# Shaping a minibinder against Dnd system-associated protein 4

The target, Dnd system-associated protein 4 from an Actinomycetes bacterium (possibly a single domain of it): MKVDSKKTFLDFDKNSKDIYDLLGKKFAGIGKAPANVDLFVFAMAYGFHNGNKVDAIQKSGTGVRVEYIKPEHELLMSAIQFAETGSAESLLDQEQRFLIAERYAEGGIRLLKDAAEQPGDFLQDISGQMSILFKNLDFEN

The starting binder, 93 residues long: KKKKKIIKKLIRRLKNLLKAFQKLLDKLLKRYRDDDDDDIGSEILKFMSNFYFLVVVVVAFGKRRRDDDDDDEKIIRLQEKVAEKLDKRIEKV

The predicted pose of the binder on its target:
Amino acid sequence: MKVDSKKTFLDFDKNSKDIYDLLGKKFAGIGKAPANVDLFVFAMAYGFHNGNKVDAIQKSGTGVRVEYIKPEHELLMSAIQFAETGSAESLLDQEQRFLIAERYAEGGIRLLKDAAEQPGDFLQDISGQMSILFKNLDFEN
Amino acid sequence: KKKKKIIKKLIRRLKNLLKAFQKLLDKLLKRYRDDDDDDIGSEILKFMSNFYFLVVVVVAFGKRRRDDDDDDEKIIRLQEKVAEKLDKRIEKV
């Protein structure tokens, strides 16, 4: 049976709002900053890939409203949830899915802060990491 | 068995989507440098997210469930949903 989450926010750690502002400017250039939900989803995937998940979130009332989570976002959260638990039945637990998502997003946003603070072209550096990852990807069964 | 052939075919499709996706990202990065579109940064972010999403799905499947036949079916359905969604996004670009 499906268990829906009672959470209304995907929470940022208390000191991470400024990081979201920094990264928003990095992606915007002179244009329009992306929504925080899109930054959250990217940070979650980046953190998961790099194996950086925080133990706990120190809530401060900032975050992304759960109502902004689109089906494609939750599909990614489900993939991470499955990788984390090893159990397809865990996918019925939406609260666990969101709690895992928060922890990976926080780990990822901190890694992205470090990358954004390096000299050079932040977006080109991330794209380069993706190219290396694609070349090294092992599809063995 | 038959499931291993289906899984190999799905993984090849996902790898081809990743390659196509990376080429589109290169195109978006060129547009970003040209400053012609207010929303180009958001589009780059979304493509980067989708790239890492495919990587997560492929790694999770290949690493955790090589020999578990029951979970393979749920993993295949998840990967098929991901591939279908990305096909639709690539068609719009």

The site is mostly helical and includes the target's F27, F42, F82, M130 and F134, along with a loop from G29 to P34. The binder meets it with three helices and a loop. All structures and binding effects here are computed, not measured.

Each candidate carries binder mutations made on the template, the best design so far, and is compared with it.

## Across the three binder helices

K8, in helix 1, has no steady contact with the target. For binding, is K8Y one to keep or toss?

Either: predicted binding is about the same, and the template stays. Tyrosine finds no steady partner, which probably explains why the swap matters so little.

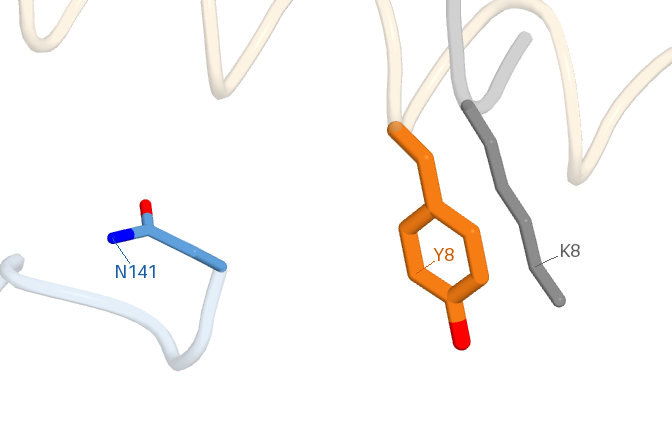
K8Y with target N141; in the close-ups, old side chains are gray, new ones orange and target residues blue. In every panel, a dashed line is a polar contact in that particular model; some don't hold up in repeat predictions, and the text doesn't count them.

F53, in helix 2, rests on target L75 and L76, while K85, in helix 3, forms a salt bridge with target E72. Does a candidate with F53Q and K85V outperform the template?

Yes, it is predicted to bind better and becomes the template. Q53 lies against target V41 and L76, V85 touches E72, and binder I44 gains target F27. Slimmer side chains may let the helices settle, though neither mutation can be credited alone.

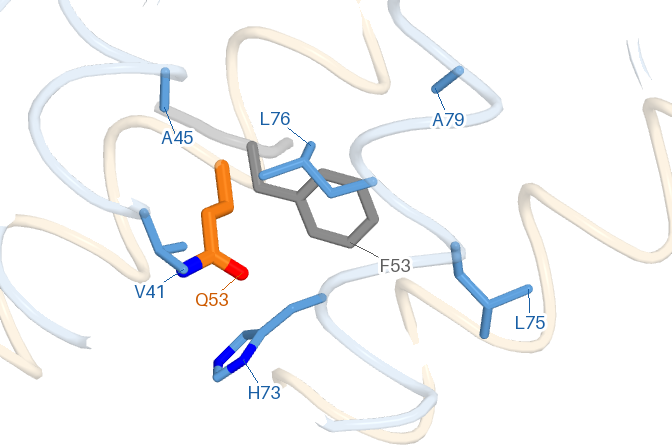
F53Q with target V41, A45, L75 and L76.

Q22, in helix 1, hydrogen-bonds to target S131 and touches F134. What happens to binding with Q22M?

Predicted binding increases, and M22 is carried forward. It packs against target M130 and S131. A flexible, nonpolar side chain seems to suit this greasy stretch better than an amide does.

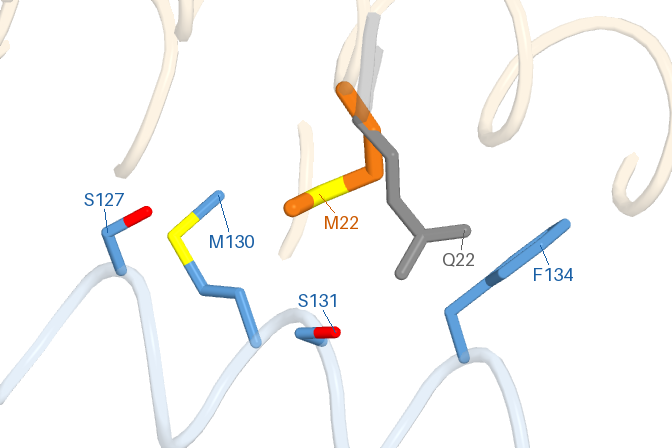
Q22M with target M130, S131 and F134.

S49, in helix 2, touches target F42, and K74, in helix 3, touches target A88. With S49T and K74V, is binding stronger or weaker?

Stronger, as modelled, so both join the template. T49 adds target V41 and V74 adds target F82. These branched side chains plausibly fill small hydrophobic gaps, but their shares are unknown.

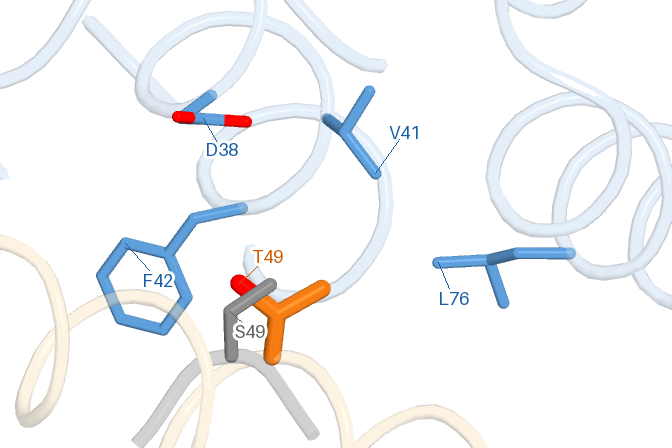
S49T with target D38, V41 and F42.

## The central helix

L45 nestles among target F27, P34, D38, L39 and F42. Further along helix 2, R64 hydrogen-bonds to the backbone of target A83 and touches G86. Keep or toss L45F with R64Q?

Toss; predicted binding is far worse. F45 keeps the same neighbours, while Q64 loses the hydrogen bond and lies on target F82. Contacts also shift along binder helix 1. The ring may crowd its pocket, although R64Q could contribute.

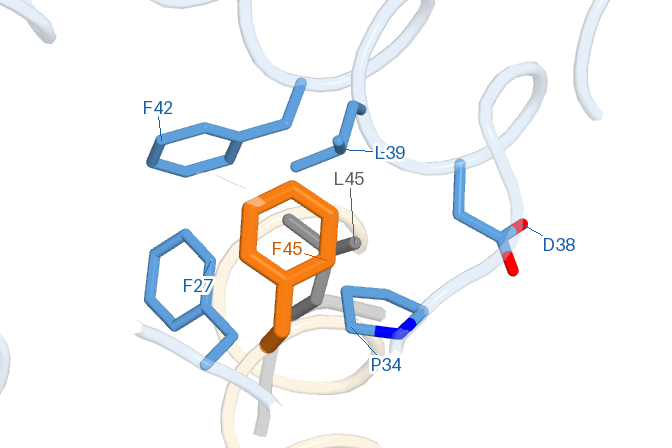
L45F with target F27, P34, D38, L39 and F42.

G41, in helix 2, only grazes target F27. Does the G41N candidate beat the template?

No, its computed binding is far worse. N41 hydrogen-bonds to the backbone of target F27, A28 and K32, but binder D38 loses its backbone bond to K32 and binder S42 leaves target P34. The added side chain probably pushes the loop and binder apart.

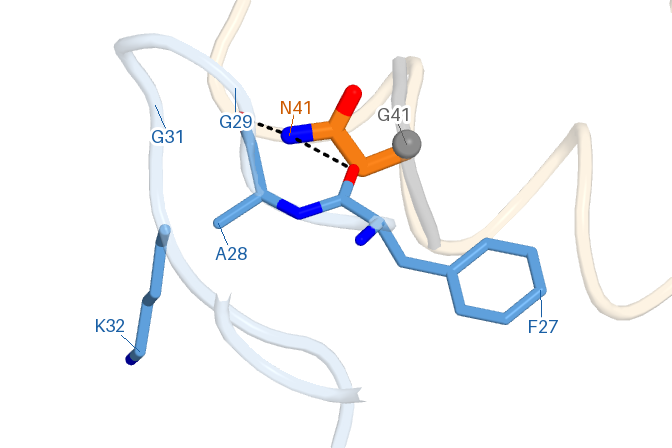
G41N with target F27, A28 and K32.

V59, in helix 2, sits against target L137. How does binding respond to V59I?

Predicted binding stays put, and the template keeps valine. Isoleucine touches the same leucine, so its extra carbon apparently adds little.

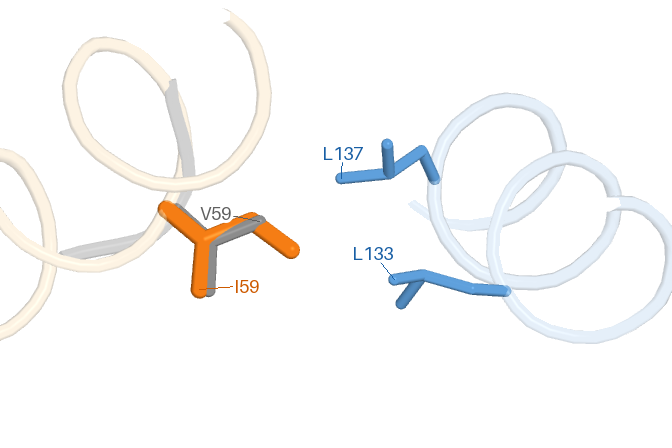
V59I with target L133 and L137.

L45 fills the pocket by target F27 and F42, and V85 touches target E72. Do L45N and V85L make binding stronger or weaker?

Much weaker in the prediction, so both are dropped. The binder has no reliable placement, leaving no new contacts to read. A polar amide in a largely hydrophobic pocket is the likelier cause, though V85L is not tested alone.

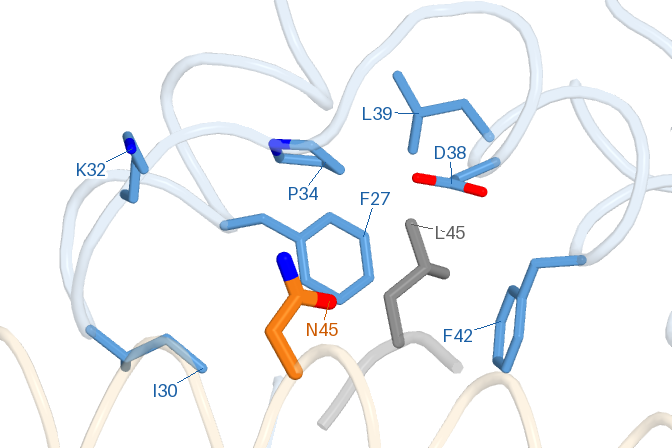
L45N with target F27, P34, L39 and F42.

K19, in helix 1, touches target F134. Y52, in helix 2, packs against target F42, Y46, H49 and M130. Is K19R with Y52R worth keeping?

No; expected binding worsens sharply. R19 hardly reaches F134. R52 hydrogen-bonds to H49 but leaves M130, and binder M48 loses target F27. A charged group may be a poor substitute for a ring among these aromatics, with K19R's part unresolved.

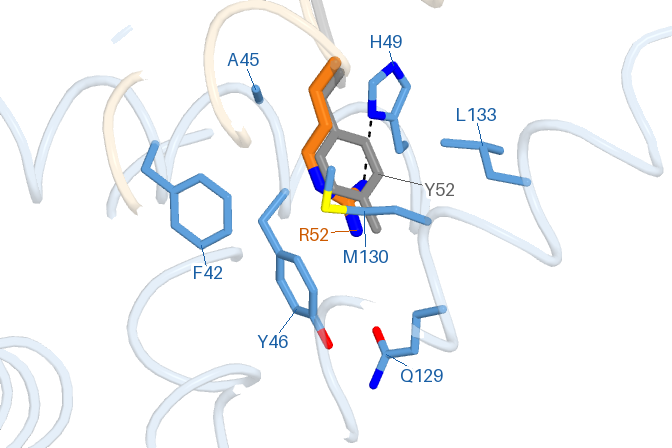
Y52R with target F42, Y46, H49 and M130.

L45 and its helix neighbour M48 both touch target F27 and F42, and M48 also reaches I126 and M130. Can L45H with M48Y outperform the template?

No, it is predicted to underperform badly, and no trustworthy bound arrangement emerges. Rigid rings bearing polar groups probably fit poorly where the aliphatic side chains sit. Either mutation, or both, could be responsible.

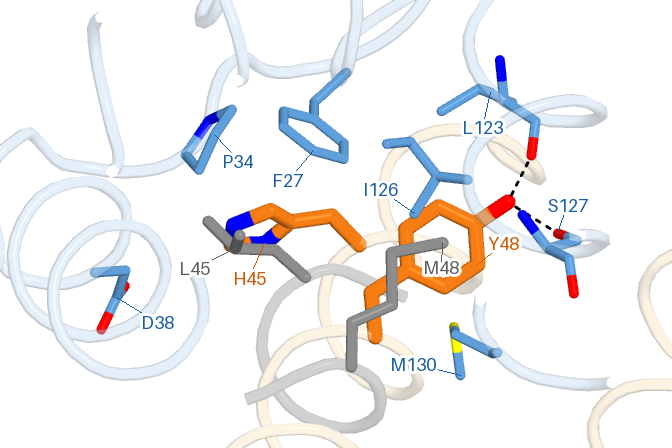
L45H and M48Y with target F27, P34, I126 and M130.

## The target's F82, L75 and M130 patches

D71 and I75, in helix 3, both lean on target F82. What do D71K and I75V do to binding?

Predicted binding holds level, and the template is unchanged. Both still touch F82, and K71 adds a hydrogen bond to the backbone of target G86. That bond may be worth little, or the smaller valine may offset it.

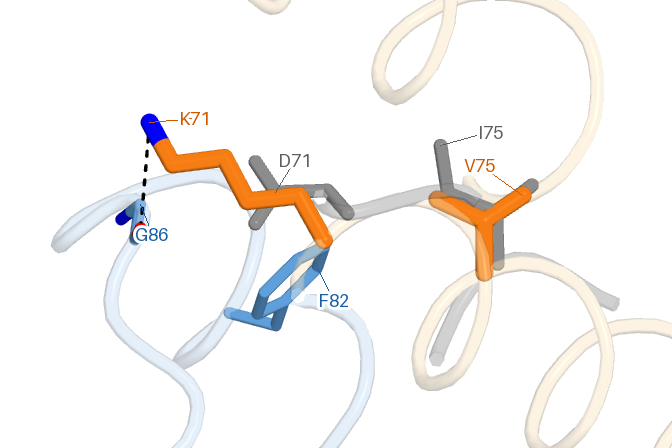
D71K and I75V with target F82 and G86.

M48 lies among target F27, F42, I126 and M130. Which word fits binding with M48R, stronger or weaker?

Weaker, by a large predicted margin, so methionine stays. The complex cannot be modelled with confidence. This mutation acts alone, and the likely cost is burying a charge among nonpolar side chains.

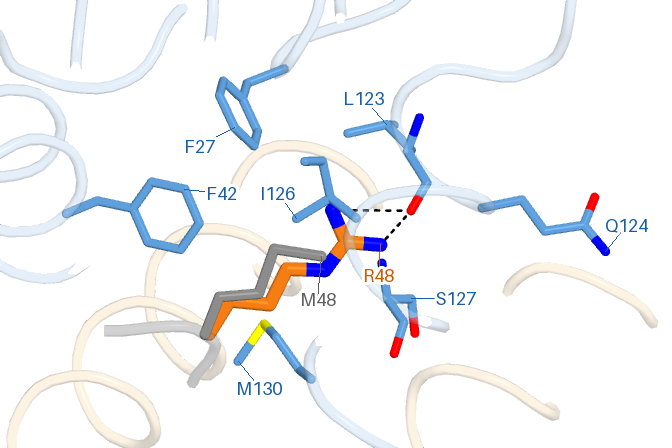
M48R with target F27, F42, I126 and M130.

M22 covers target M130, S131 and F134, and Q53 touches target L76. Keep or toss M22A together with Q53F?

Toss; modelled binding is far worse. A22 makes no steady contact, while F53 again rests on target L75 and L76. Losing the methionine's packing is a plausible cause, but restoring the bulky ring may hurt too.

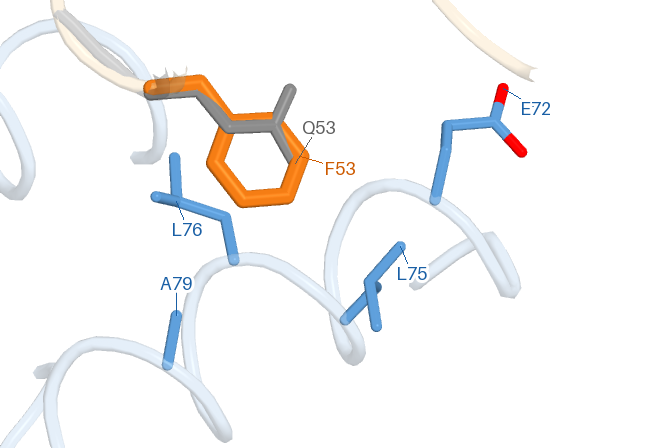
Q53F with target L75, L76 and A79.

F61, in helix 2, packs against target A79, F82 and A83. Does the F61E candidate do better than the template?

No, the two are predicted to perform alike, and F61 stays. Glutamate has no steady target contact, while binder Q53 gains a hydrogen bond to the backbone of target E72. Small rearrangements may compensate, or the ring may simply contribute little.

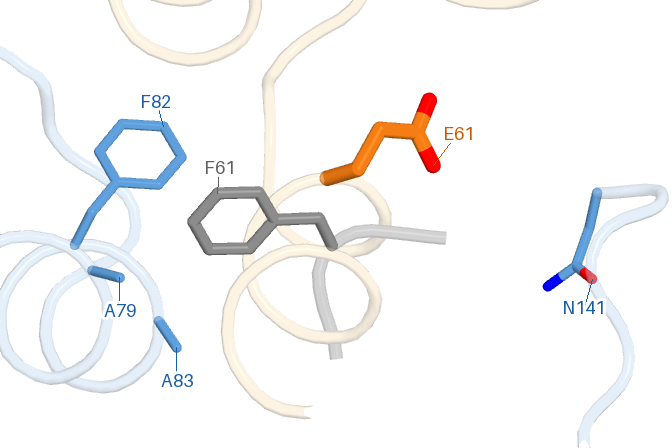
F61E with target A79, F82 and A83.

In helix 3, K81 touches target L75 and V85 touches target E72. If K81R and V85E are introduced, what happens to binding?

Computed binding barely moves, and neither is adopted. R81 keeps L75, while E85 brings a like charge close to E72. The contacts do not explain this tolerance, though solvent could screen the repulsion.

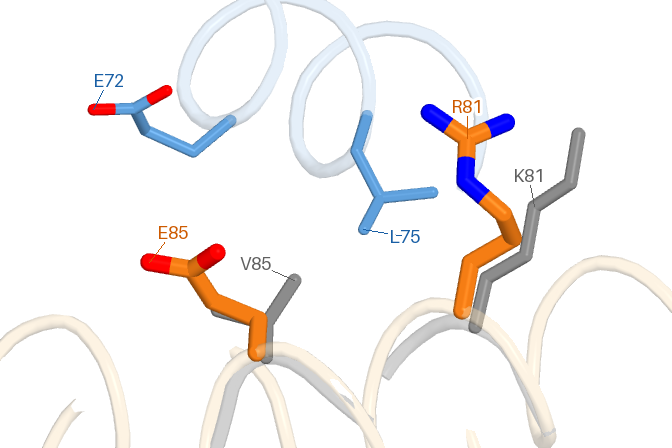
K81R and V85E with target E72 and L75.

L29, in helix 1, touches target L123, and T49 touches target V41 and F42. With L29F and T49S, is binding stronger or weaker?

Weaker, in the prediction, so the template stands. F29 adds target S127, but S49 loses V41 and binder V59 leaves target L137. This fits a useful role for threonine's methyl group, although the larger ring could also be at fault.

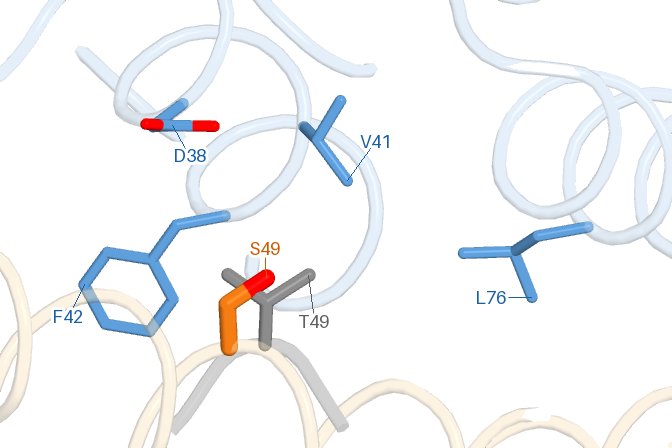
T49S with target V41 and F42.

## Backbone contacts and the patch at target F134

Y32, in helix 1, hydrogen-bonds to the backbone of target K26 and G29 and packs on G29 and L123. R64 bonds to the backbone of target A83 and touches G86. Should Y32I with R64N be kept or tossed?

Either would do: predicted binding is essentially unaffected, and the template remains. I32 only touches G29, while N64 preserves the A83 bond. The tyrosine's hydrogen bonds therefore appear dispensable, at least in this pairing.

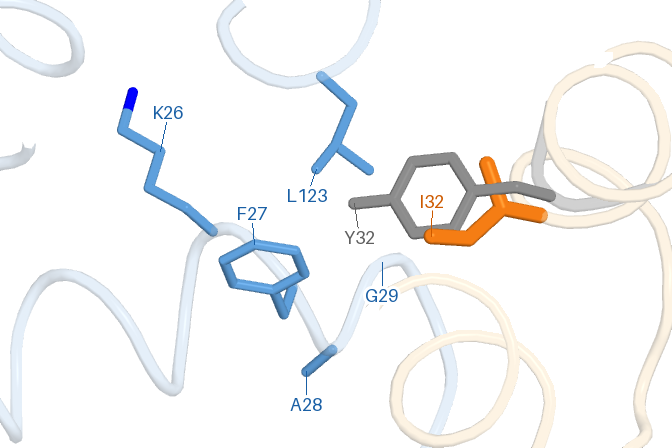
Y32I with target K26, G29 and L123.

D71 rests on target F82. Does the D71N candidate outperform the template?

Yes, it is expected to bind better and becomes the template. N71 keeps F82 and hydrogen-bonds to the backbone of target G86, while binder R64 gains a bond to the backbone of target E84. K71 also bonded to G86 without a net gain, so asparagine's compact, neutral shape may matter, unless I75V masked a benefit there.

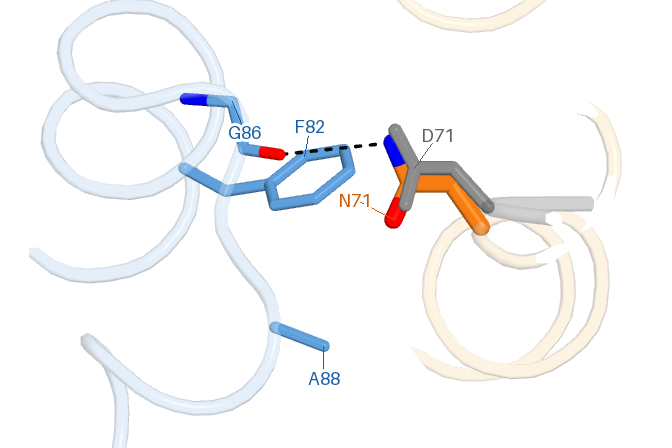
D71N with target F82, G86 and A88.

D38, in the binder's loop, touches target K32 and pairs with it backbone to backbone. F51, in helix 2, covers target M130, L133 and F134. Where does binding go with D38N and F51H?

Predicted binding decreases, and both are discarded. N38 keeps the backbone bond, but H51 retains only M130. The smaller, more polar ring probably covers this patch less well, though losing a negative charge near K32 could also count.

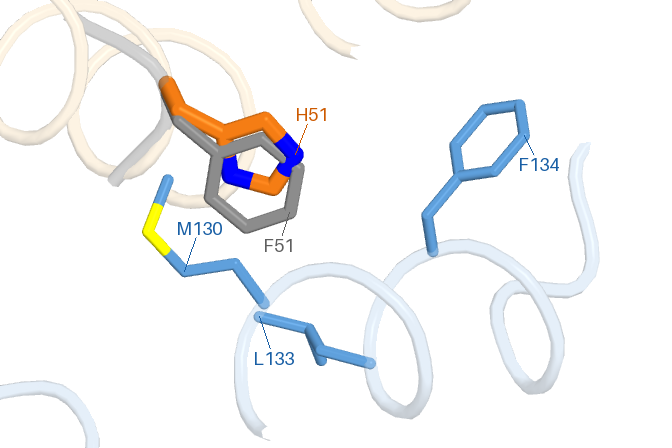
F51H with target M130, L133 and F134.

## What the target wants

The best design overall carries Q22M, S49T, F53Q, D71N, K74V and K85V. It is predicted to bind far better than the starting binder, with a confidently modelled interface.

Its sequence: KKKKKIIKKLIRRLKNLLKAFMKLLDKLLKRYRDDDDDDIGSEILKFMTNFYQLVVVVVAFGKRRRDDDDNDEVIIRLQEKVAEVLDKRIEKV

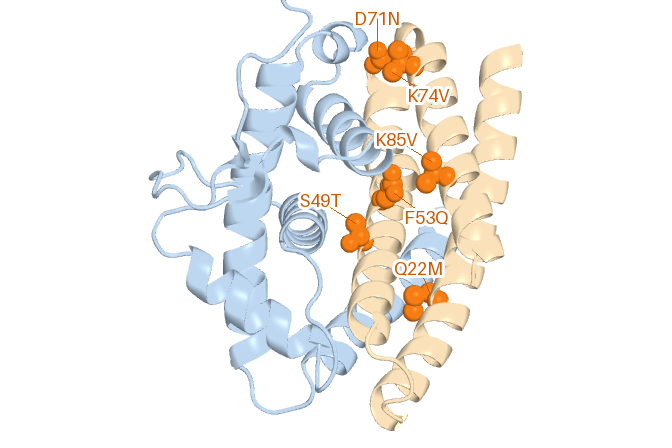
The whole final complex, with the target pale blue, the binder pale orange and side chains that differ from the start as orange spheres.

The predictions favor a hydrophobic core along binder helix 2: leucine at 45 and methionine at 48 against target F27 and F42, phenylalanine at 51 over target M130, L133 and F134, and tyrosine at 52 beside target Y46 and H49. Glycine at 41 appears to leave room for the target's loop. Of these positions, only 41 and 48 are tested alone.

Around that core, the predictions favor methionine at 22 against target M130 and a neutral amide at 71 near the backbone of target G86. Small branched residues at 49 and 74, and glutamine at 53 with valine at 85, are supported as pairs. Binder positions 8, 32, 59, 61, 75, 81 and 85 tolerate at least one substitution, as does 64 when its bond to target A83 survives.

The modelled results argue against charge in the core, rings or polar groups at 45, and added bulk at 41. New hydrogen bonds do not appear to make up for disturbing the close fit there.